# Nanobody substitutions against a dirigent protein

Target, a metagenomic dirigent protein or one domain of it: MYLDNDLLLSDEQDIGAGGGTAVSTNTIDLTAARKIWHGRSIFLVFIIDETFLTSTSINFQVVTDTVEGLGSPTIQLETGAITIGSLTAGRIPIVLPLGSAIGTTERYMGARYVEAGSSSTAGKITAFVALDYTSNMVS

Starting nanobody, numbered sequentially along the chain: QVQLQESGGGLVQAGGSLRLSCVASGRGANVNNVVWFRQAPGKERKFVAAINILRDPYAESVKGRFTISRDNAKNTVHLQMNSLKPEDTAVYYCHSIELEYNLHYWGKGTQVTVSS

A model of the two together, with the target as the first chain:
Amino acid sequence: MYLDNDLLLSDEQDIGAGGGTAVSTNTIDLTAARKIWHGRSIFLVFIIDETFLTSTSINFQVVTDTVEGLGSPTIQLETGAITIGSLTAGRIPIVLPLGSAIGTTERYMGARYVEAGSSSTAGKITAFVALDYTSNMVS
Amino acid sequence: QVQLQESGGGLVQAGGSLRLSCVASGRGANVNNVVWFRQAPGKERKFVAAINILRDPYAESVKGRFTISRDNAKNTVHLQMNSLKPEDTAVYYCHSIELEYNLHYWGKGTQVTVSS
Repeated sequence: MYLDNDLLLSDEQDIGAGGGTAVSTNTIDLTAARKIWHGRSIFLVFIIDETFLTSTSINFQVVTDTVEGLGSPTIQLETGAITIGSLTAGRIPIVLPLGSAIGTTERYMGARYVEAGSSSTAGKITAFVALDYTSNMVS
Repeated sequence: QVQLQESGGGLVQAGGSLRLSCVASGRGANVNNVVWFRQAPGKERKFVAAINILRDPYAESVKGRFTISRDNAKNTVHLQMNSLKPEDTAVYYCHSIELEYNLHYWGKGTQVTVSS
């Protein structure tokens, strides 16, 4: 139960009603996750569930913080501004490669979505962690 | 190159079940990271479910009704669709991601039609 959201950062999260910056609804506790991820290439995958409207661009970020709420997070990686016209439902997923080492001591990791221009009037995101290995290779 | 082929679509009455398959073939093909999308007539293509080694995400509209699974020996991902509704009518596409090089592949789709 309490691990259900460890790898699912945003679950059809409504970004389009936001005021320019939103953090993912869920976070990953890096204390536990590093034990599972050790020696593996780690990726974040962002799926556009609903086409974004009205804003100019979204910058997709991977952020960490000492507190779960991501109140003052540190940016670990980001896409930079992706124009809103590219953020359509059903597009190819956006993939952010984290590598095998996350160079932070902060406990919680999440995503942050930074809008530019006018506030969006629509847009939803599903975001999750993916690993570049199969379980067959571990055994 | 990698090719994806969906199968298992068809016509089914509401409340019924279908099992879709996505088979990956070609040099270097695998099913480590596959996403199912669907596209209803006149609508945008939407996320349905994704295979993840640790935890598989699902769209809210299908949670509890659809189950994604992987058979690595056959390079196949399945989407078991239960309790089907007319709003599930769509062309279902599998999409494969090769993460290291950010390579993306699409299948040609399989039609699912759910009648009332």

The structures and binding effects described here were computed, so they are plausible estimates rather than measurements.

## CDR3 and the neighboring loops

The first mutant was R55→K + I97→L + E100→D. In the binder, R55 grazed the target's N-terminal stretch, I97 rested on target P93, and E100 lay near the like-charged target D132. The mutant was predicted to weaken binding and was dropped. K55 gained a salt bridge to target D6, L97 still met target P93, and D100 brushed target S41 and F43, none of which explained the loss.

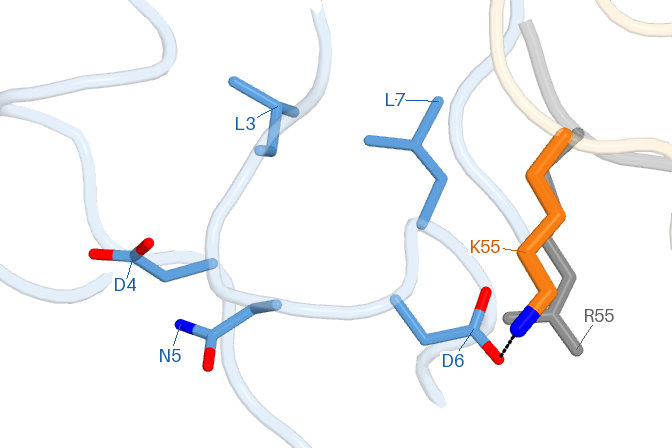
R55→K near target D4, N5 and D6, with the old side chain gray, the new one orange and target residues blue. Throughout, dashed lines are the polar contacts of just the one model drawn; only those that persist from model to model count as bonds in the text.

N32→F + R55→L + L99→R changed two loosely engaged residues along with L99, which lay against target F43 and V95. It came out far behind the start in the prediction, without a reliable pose. A charged arginine plausibly suited that hydrophobic patch poorly.

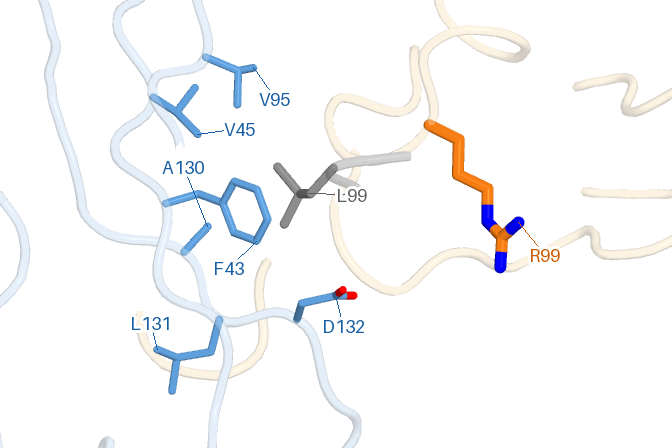
L99→R, laid onto the earlier pose, near target F43, V95 and D132.

P57→K + L99→I + E100→Q altered the contacts with target F128, F43 and V95, and removed the acid near target D132. Predicted binding weakened sharply, and no dependable complex emerged. Isoleucine is as hydrophobic as leucine, so its branching or the accompanying substitutions may have been responsible.

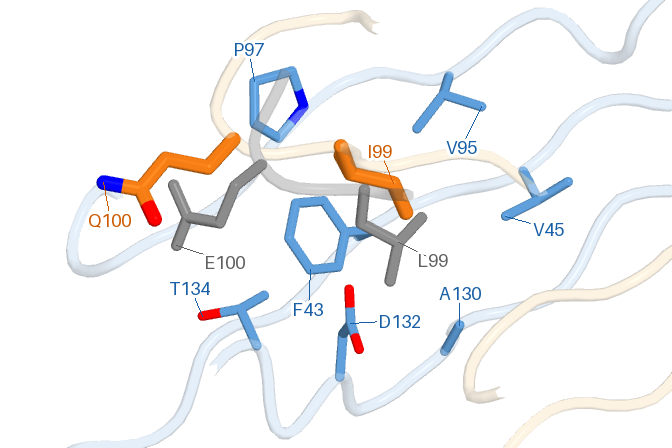
L99→I and E100→Q near target F43, V95 and D132.

Y58→P + L99→N replaced a tyrosine that skimmed target D11 and the leucine on target F43 and V95. This mutant also fell far behind in the prediction, its placement uncertain. Asparagine offered little nonpolar surface, and proline could have distorted CDR2.

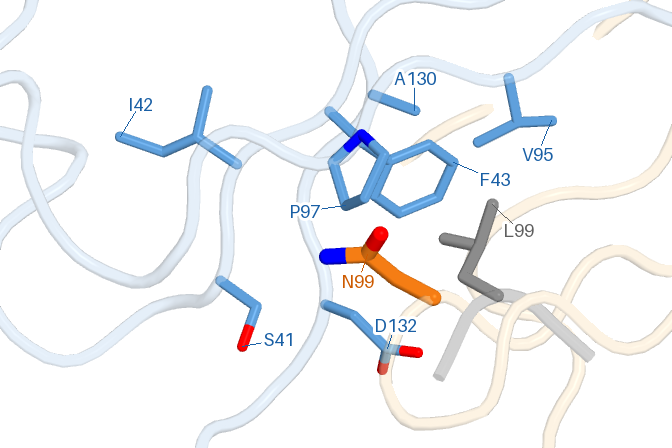
L99→N near target F43, V95 and A130.

In N52→R + L54→F + L99→F, the old N52 hydrogen-bonded to the backbone of target V129, L54 touched target L7, I36 and L131, and L99 covered target F43 and V95. Binding was predicted to weaken greatly, again with no trustworthy pose. All three side chains grew, so crowding was a possible cause.

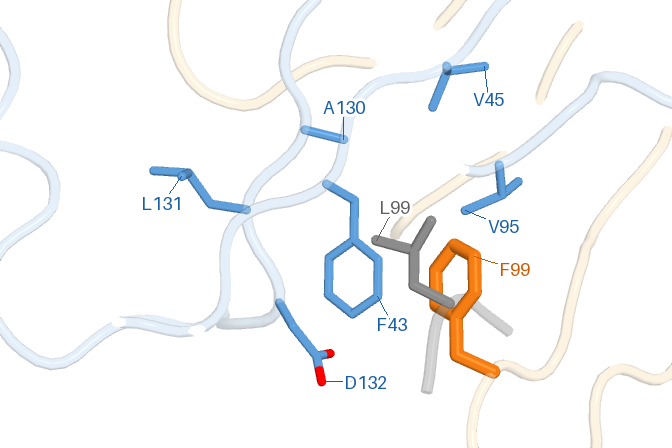
L99→F, superimposed on the earlier pose, near target F43, V45 and V95.

N32→D + E100→R changed a CDR1 residue with no steady partner and reversed the charge near target D132. It came out level in the prediction, and the start remained the running best. R100 formed a salt bridge with target D132 and D32 met target Y133, while binder R45 lost its packing on target G90. An exposed ion pair may have gained little over contact with water.

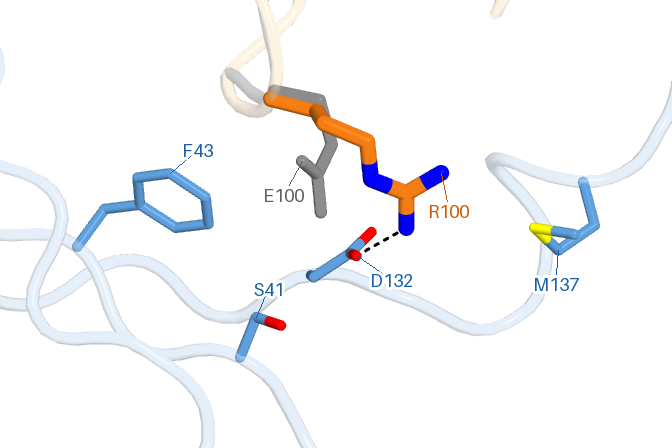
E100→R near target S41, F43 and D132.

## CDR2 along the target's F128–D132 strand

P57→Y replaced a proline that touched only target F128. It was predicted to strengthen binding and became the running best. Y57 kept that contact, reached target L7 and L8, and hydrogen-bonded to the backbone of target V129. Tyrosine seemed to fit because its ring could cover nonpolar side chains while its hydroxyl could reach the strand.

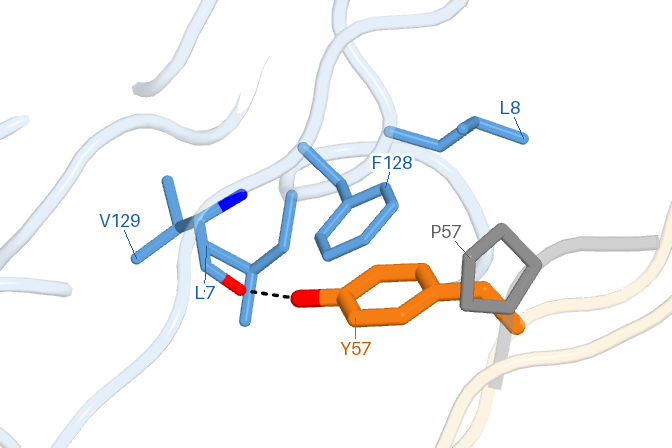
P57→Y among target L7, L8, F128 and V129.

I53→V + L99→G trimmed two residues: I53 lay along target L131, D132 and Y133, and L99 now touched target F43, V95 and A130. The prediction put this mutant far behind the running best. V53 lost target D132, and G99 offered only a backbone hydrogen bond to that aspartate. New hydrogen bonds from binder N33 and K46 apparently could not replace the hydrophobic packing.

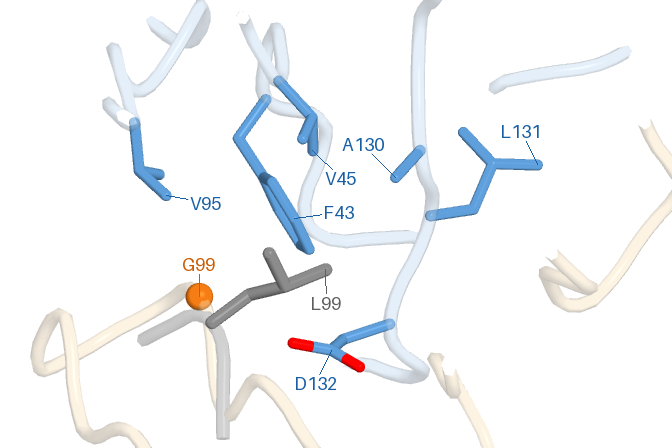
L99→G near target F43, V95 and D132.

N52→T + I53→L + I97→T changed the residues on target V129 and A130, on target L131–Y133, and on target P93, respectively. Predicted binding was about unchanged, and the mutant was not kept. T52 lost the hydrogen bond but touched target F128 and A130, L53 retained its partners, and T97 left target P93. New hydrogen bonds from binder N32 and N33 may have offset the losses.

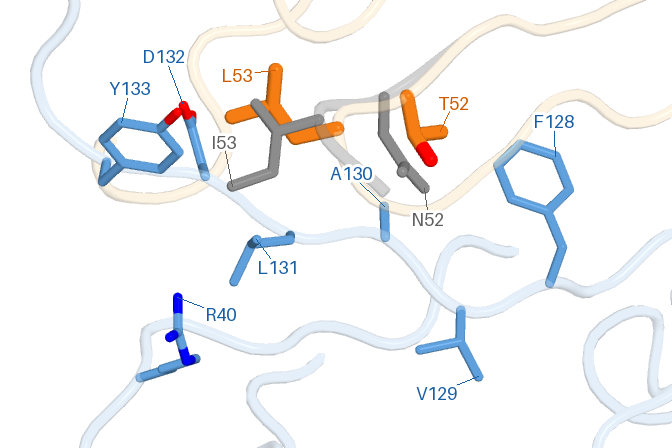
N52→T and I53→L along target F128 to Y133.

L54→Q + Y57→Q put amides in place of the leucine on target L7 and L131 and the newly added tyrosine. It was predicted to weaken binding substantially. Q54 touched target R40 and L131, while Q57 kept target L8 and F128 but lacked the backbone hydrogen bond. Neither reached target L7, suggesting that lost nonpolar coverage contributed.

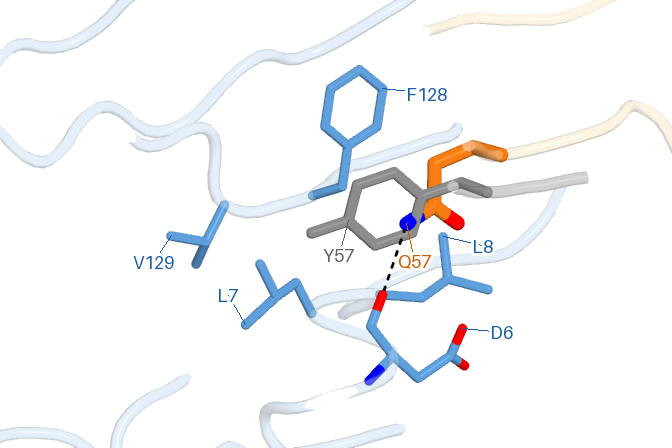
Y57→Q near target L7, L8, F128 and V129.

## The patch at target I92 and P93

H104→W enlarged a CDR3 residue resting on target I92 and P93. This single substitution came out far behind in the prediction. W104 retained both partners, but binder H95 lost them and binder I97 lost target P93. The larger ring probably displaced its neighbors from a surface they had shared.

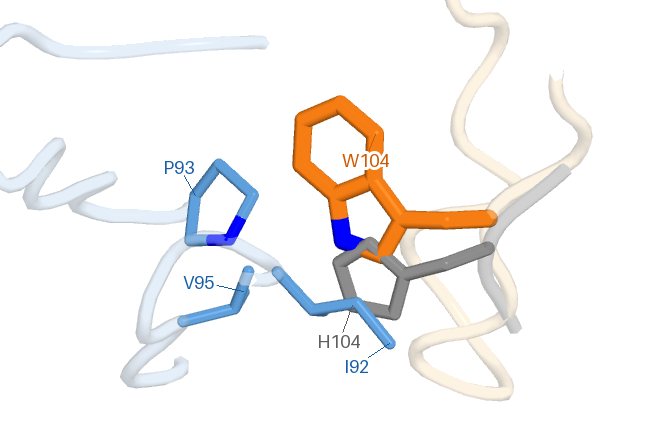
H104→W beside target I92, P93 and V95.

## CDR2 and CDR1 around target L131 and F128

L54→R put a charge where leucine had touched target L7 and L131. The prediction showed no clear change, so the running best stood. R54 kept target L131 and hydrogen-bonded to the backbone of target I36, but lay against the positively charged target R40. Attraction and repulsion may have roughly cancelled.

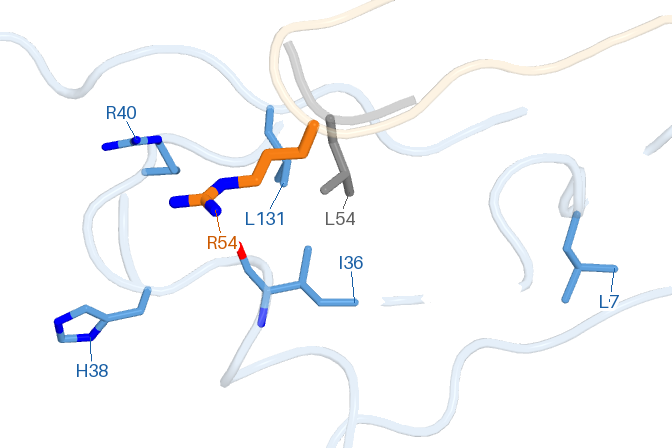
L54→R near target I36, R40 and L131.

N52→M + Y57→K replaced both residues that hydrogen-bonded to the backbone of target V129. A large weakening of binding was predicted. M52 lay on target F128 and A130, and K57 touched target F128 and paired with target D11. The salt bridge seemingly did not repay the loss of both hydrogen bonds and the packing on target L7 and L8.

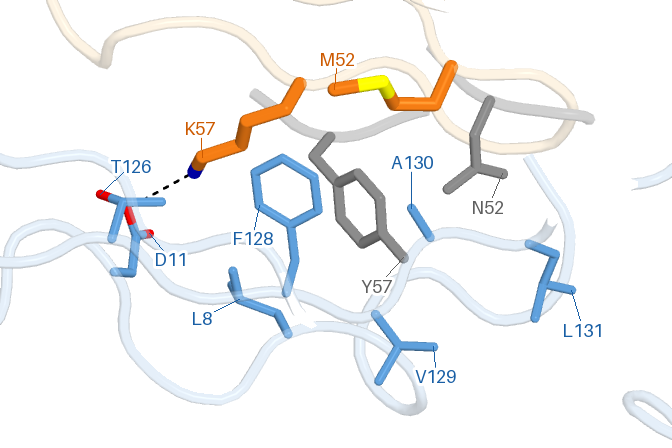
N52→M and Y57→K near target D11, F128 and V129.

N52→Y + I53→L again changed the neighbors spanning target V129 to Y133. It finished far behind in the prediction. Y52 contacted target V45, F128 and A130 without the hydrogen bond, and L53 added target R40, while binder A50 and L99 each lost a contact. Since L53 had appeared in a neutral mutant, the bulk of Y52 was the likelier cause.

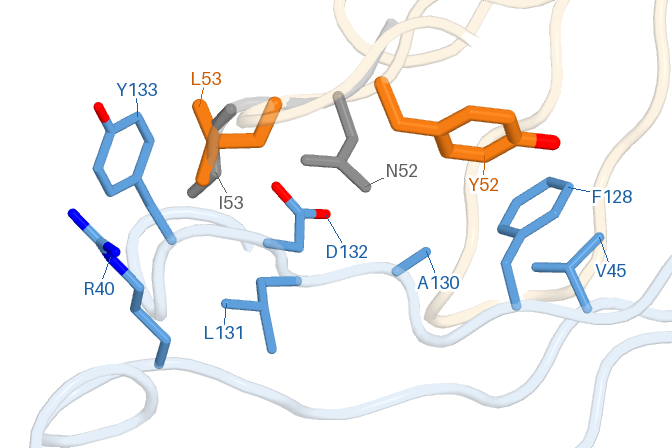
N52→Y and I53→L near target V45, F128, A130 and L131.

N33→L + Y57→I changed a CDR1 residue that skimmed target A130–D132 and the tyrosine on target L7, L8, F128 and V129. The pair came out ahead in the prediction and became the running best. L33 settled on target F128, I57 held target L8 and F128, and binder N32 gained a hydrogen bond to target D132. Hydrophobic cover from two loops may have outweighed the lost bonds to target V129, though neither substitution was tested alone.

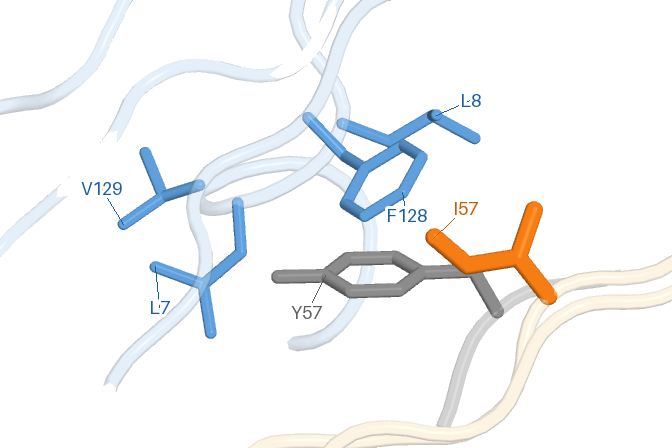
Y57→I near target L7, L8 and F128.

N52→D + R55→L + I57→Y came next. N52 now hydrogen-bonded to the backbone of target L131, R55 bonded to that of target D4, and I57 lay on target L8 and F128. The mutant was predicted to strengthen binding and was carried forward. D52 kept its hydrogen bond, L55 packed against target L131, and Y57 spanned target D6–L8 and F128 and regained the bond to target V129. The pose shifted: binder F37 moved to target I47, K46 paired with target E12, and L33 left target F128. Broader CDR2 packing probably helped, but the credit could not be divided.

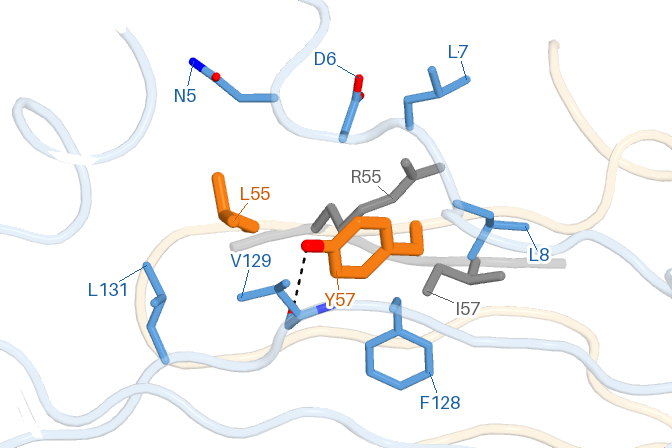
R55→L and I57→Y near target L7, L8, F128, V129 and L131.

L54→P + I97→T + E100→Q changed residues that sat on target L131, sat on target P93, and grazed target F43 and S135. It came out behind in the prediction and was discarded. P54 touched target M1 instead, T97 left target P93, and Q100 hydrogen-bonded to target S41 and the backbone of target Y133. Binder I53 lost target L131–Y133, suggesting that proline had reshaped CDR2.

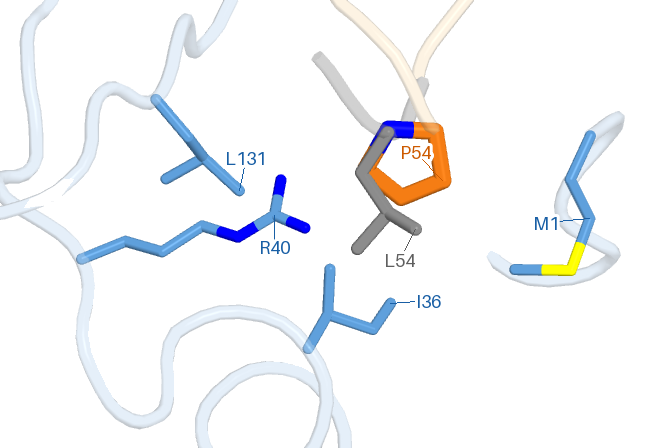
L54→P near target M1, I36, R40 and L131.

## What the target asks of a binder

The best design carried N33→L + N52→D + R55→L + P57→Y and came out far ahead of the start, with a confidently predicted interface.

Its sequence: QVQLQESGGGLVQAGGSLRLSCVASGRGANVNLVVWFRQAPGKERKFVAAIDILLDYYAESVKGRFTISRDNAKNTVHLQMNSLKPEDTAVYYCHSIELEYNLHYWGKGTQVTVSS

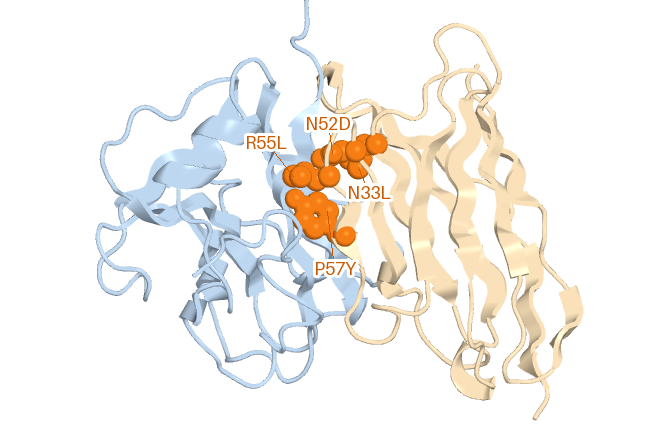
The final complex, with the target pale blue, the binder pale orange and side chains that differ from the start as orange spheres.

The predictions favored nonpolar packing along the target's F128–Y133 stretch, supported by hydrogen bonds to its backbone. At binder position 57, tyrosine supplied both and was the only substitution to help on its own; isoleucine was workable alongside L33. Position 52 did best with a compact polar residue, and aliphatic residues at 53–55 covered target L131, although 54 tolerated arginine.

In CDR3, the predictions favored keeping L99 on target F43 and V95. Every mutant that replaced it fell far behind, though each carried other substitutions. Binder H95, I97 and H104 shared the target's I92–P93 patch, while framework F37 and F47 covered target I47.

The predictions argued against tryptophan at binder position 104 and, less directly, against large residues at 52, lysine or glutamine at 57, and proline at 54. An added salt bridge was no assurance of stronger predicted binding, especially when it came at the expense of hydrophobic contact.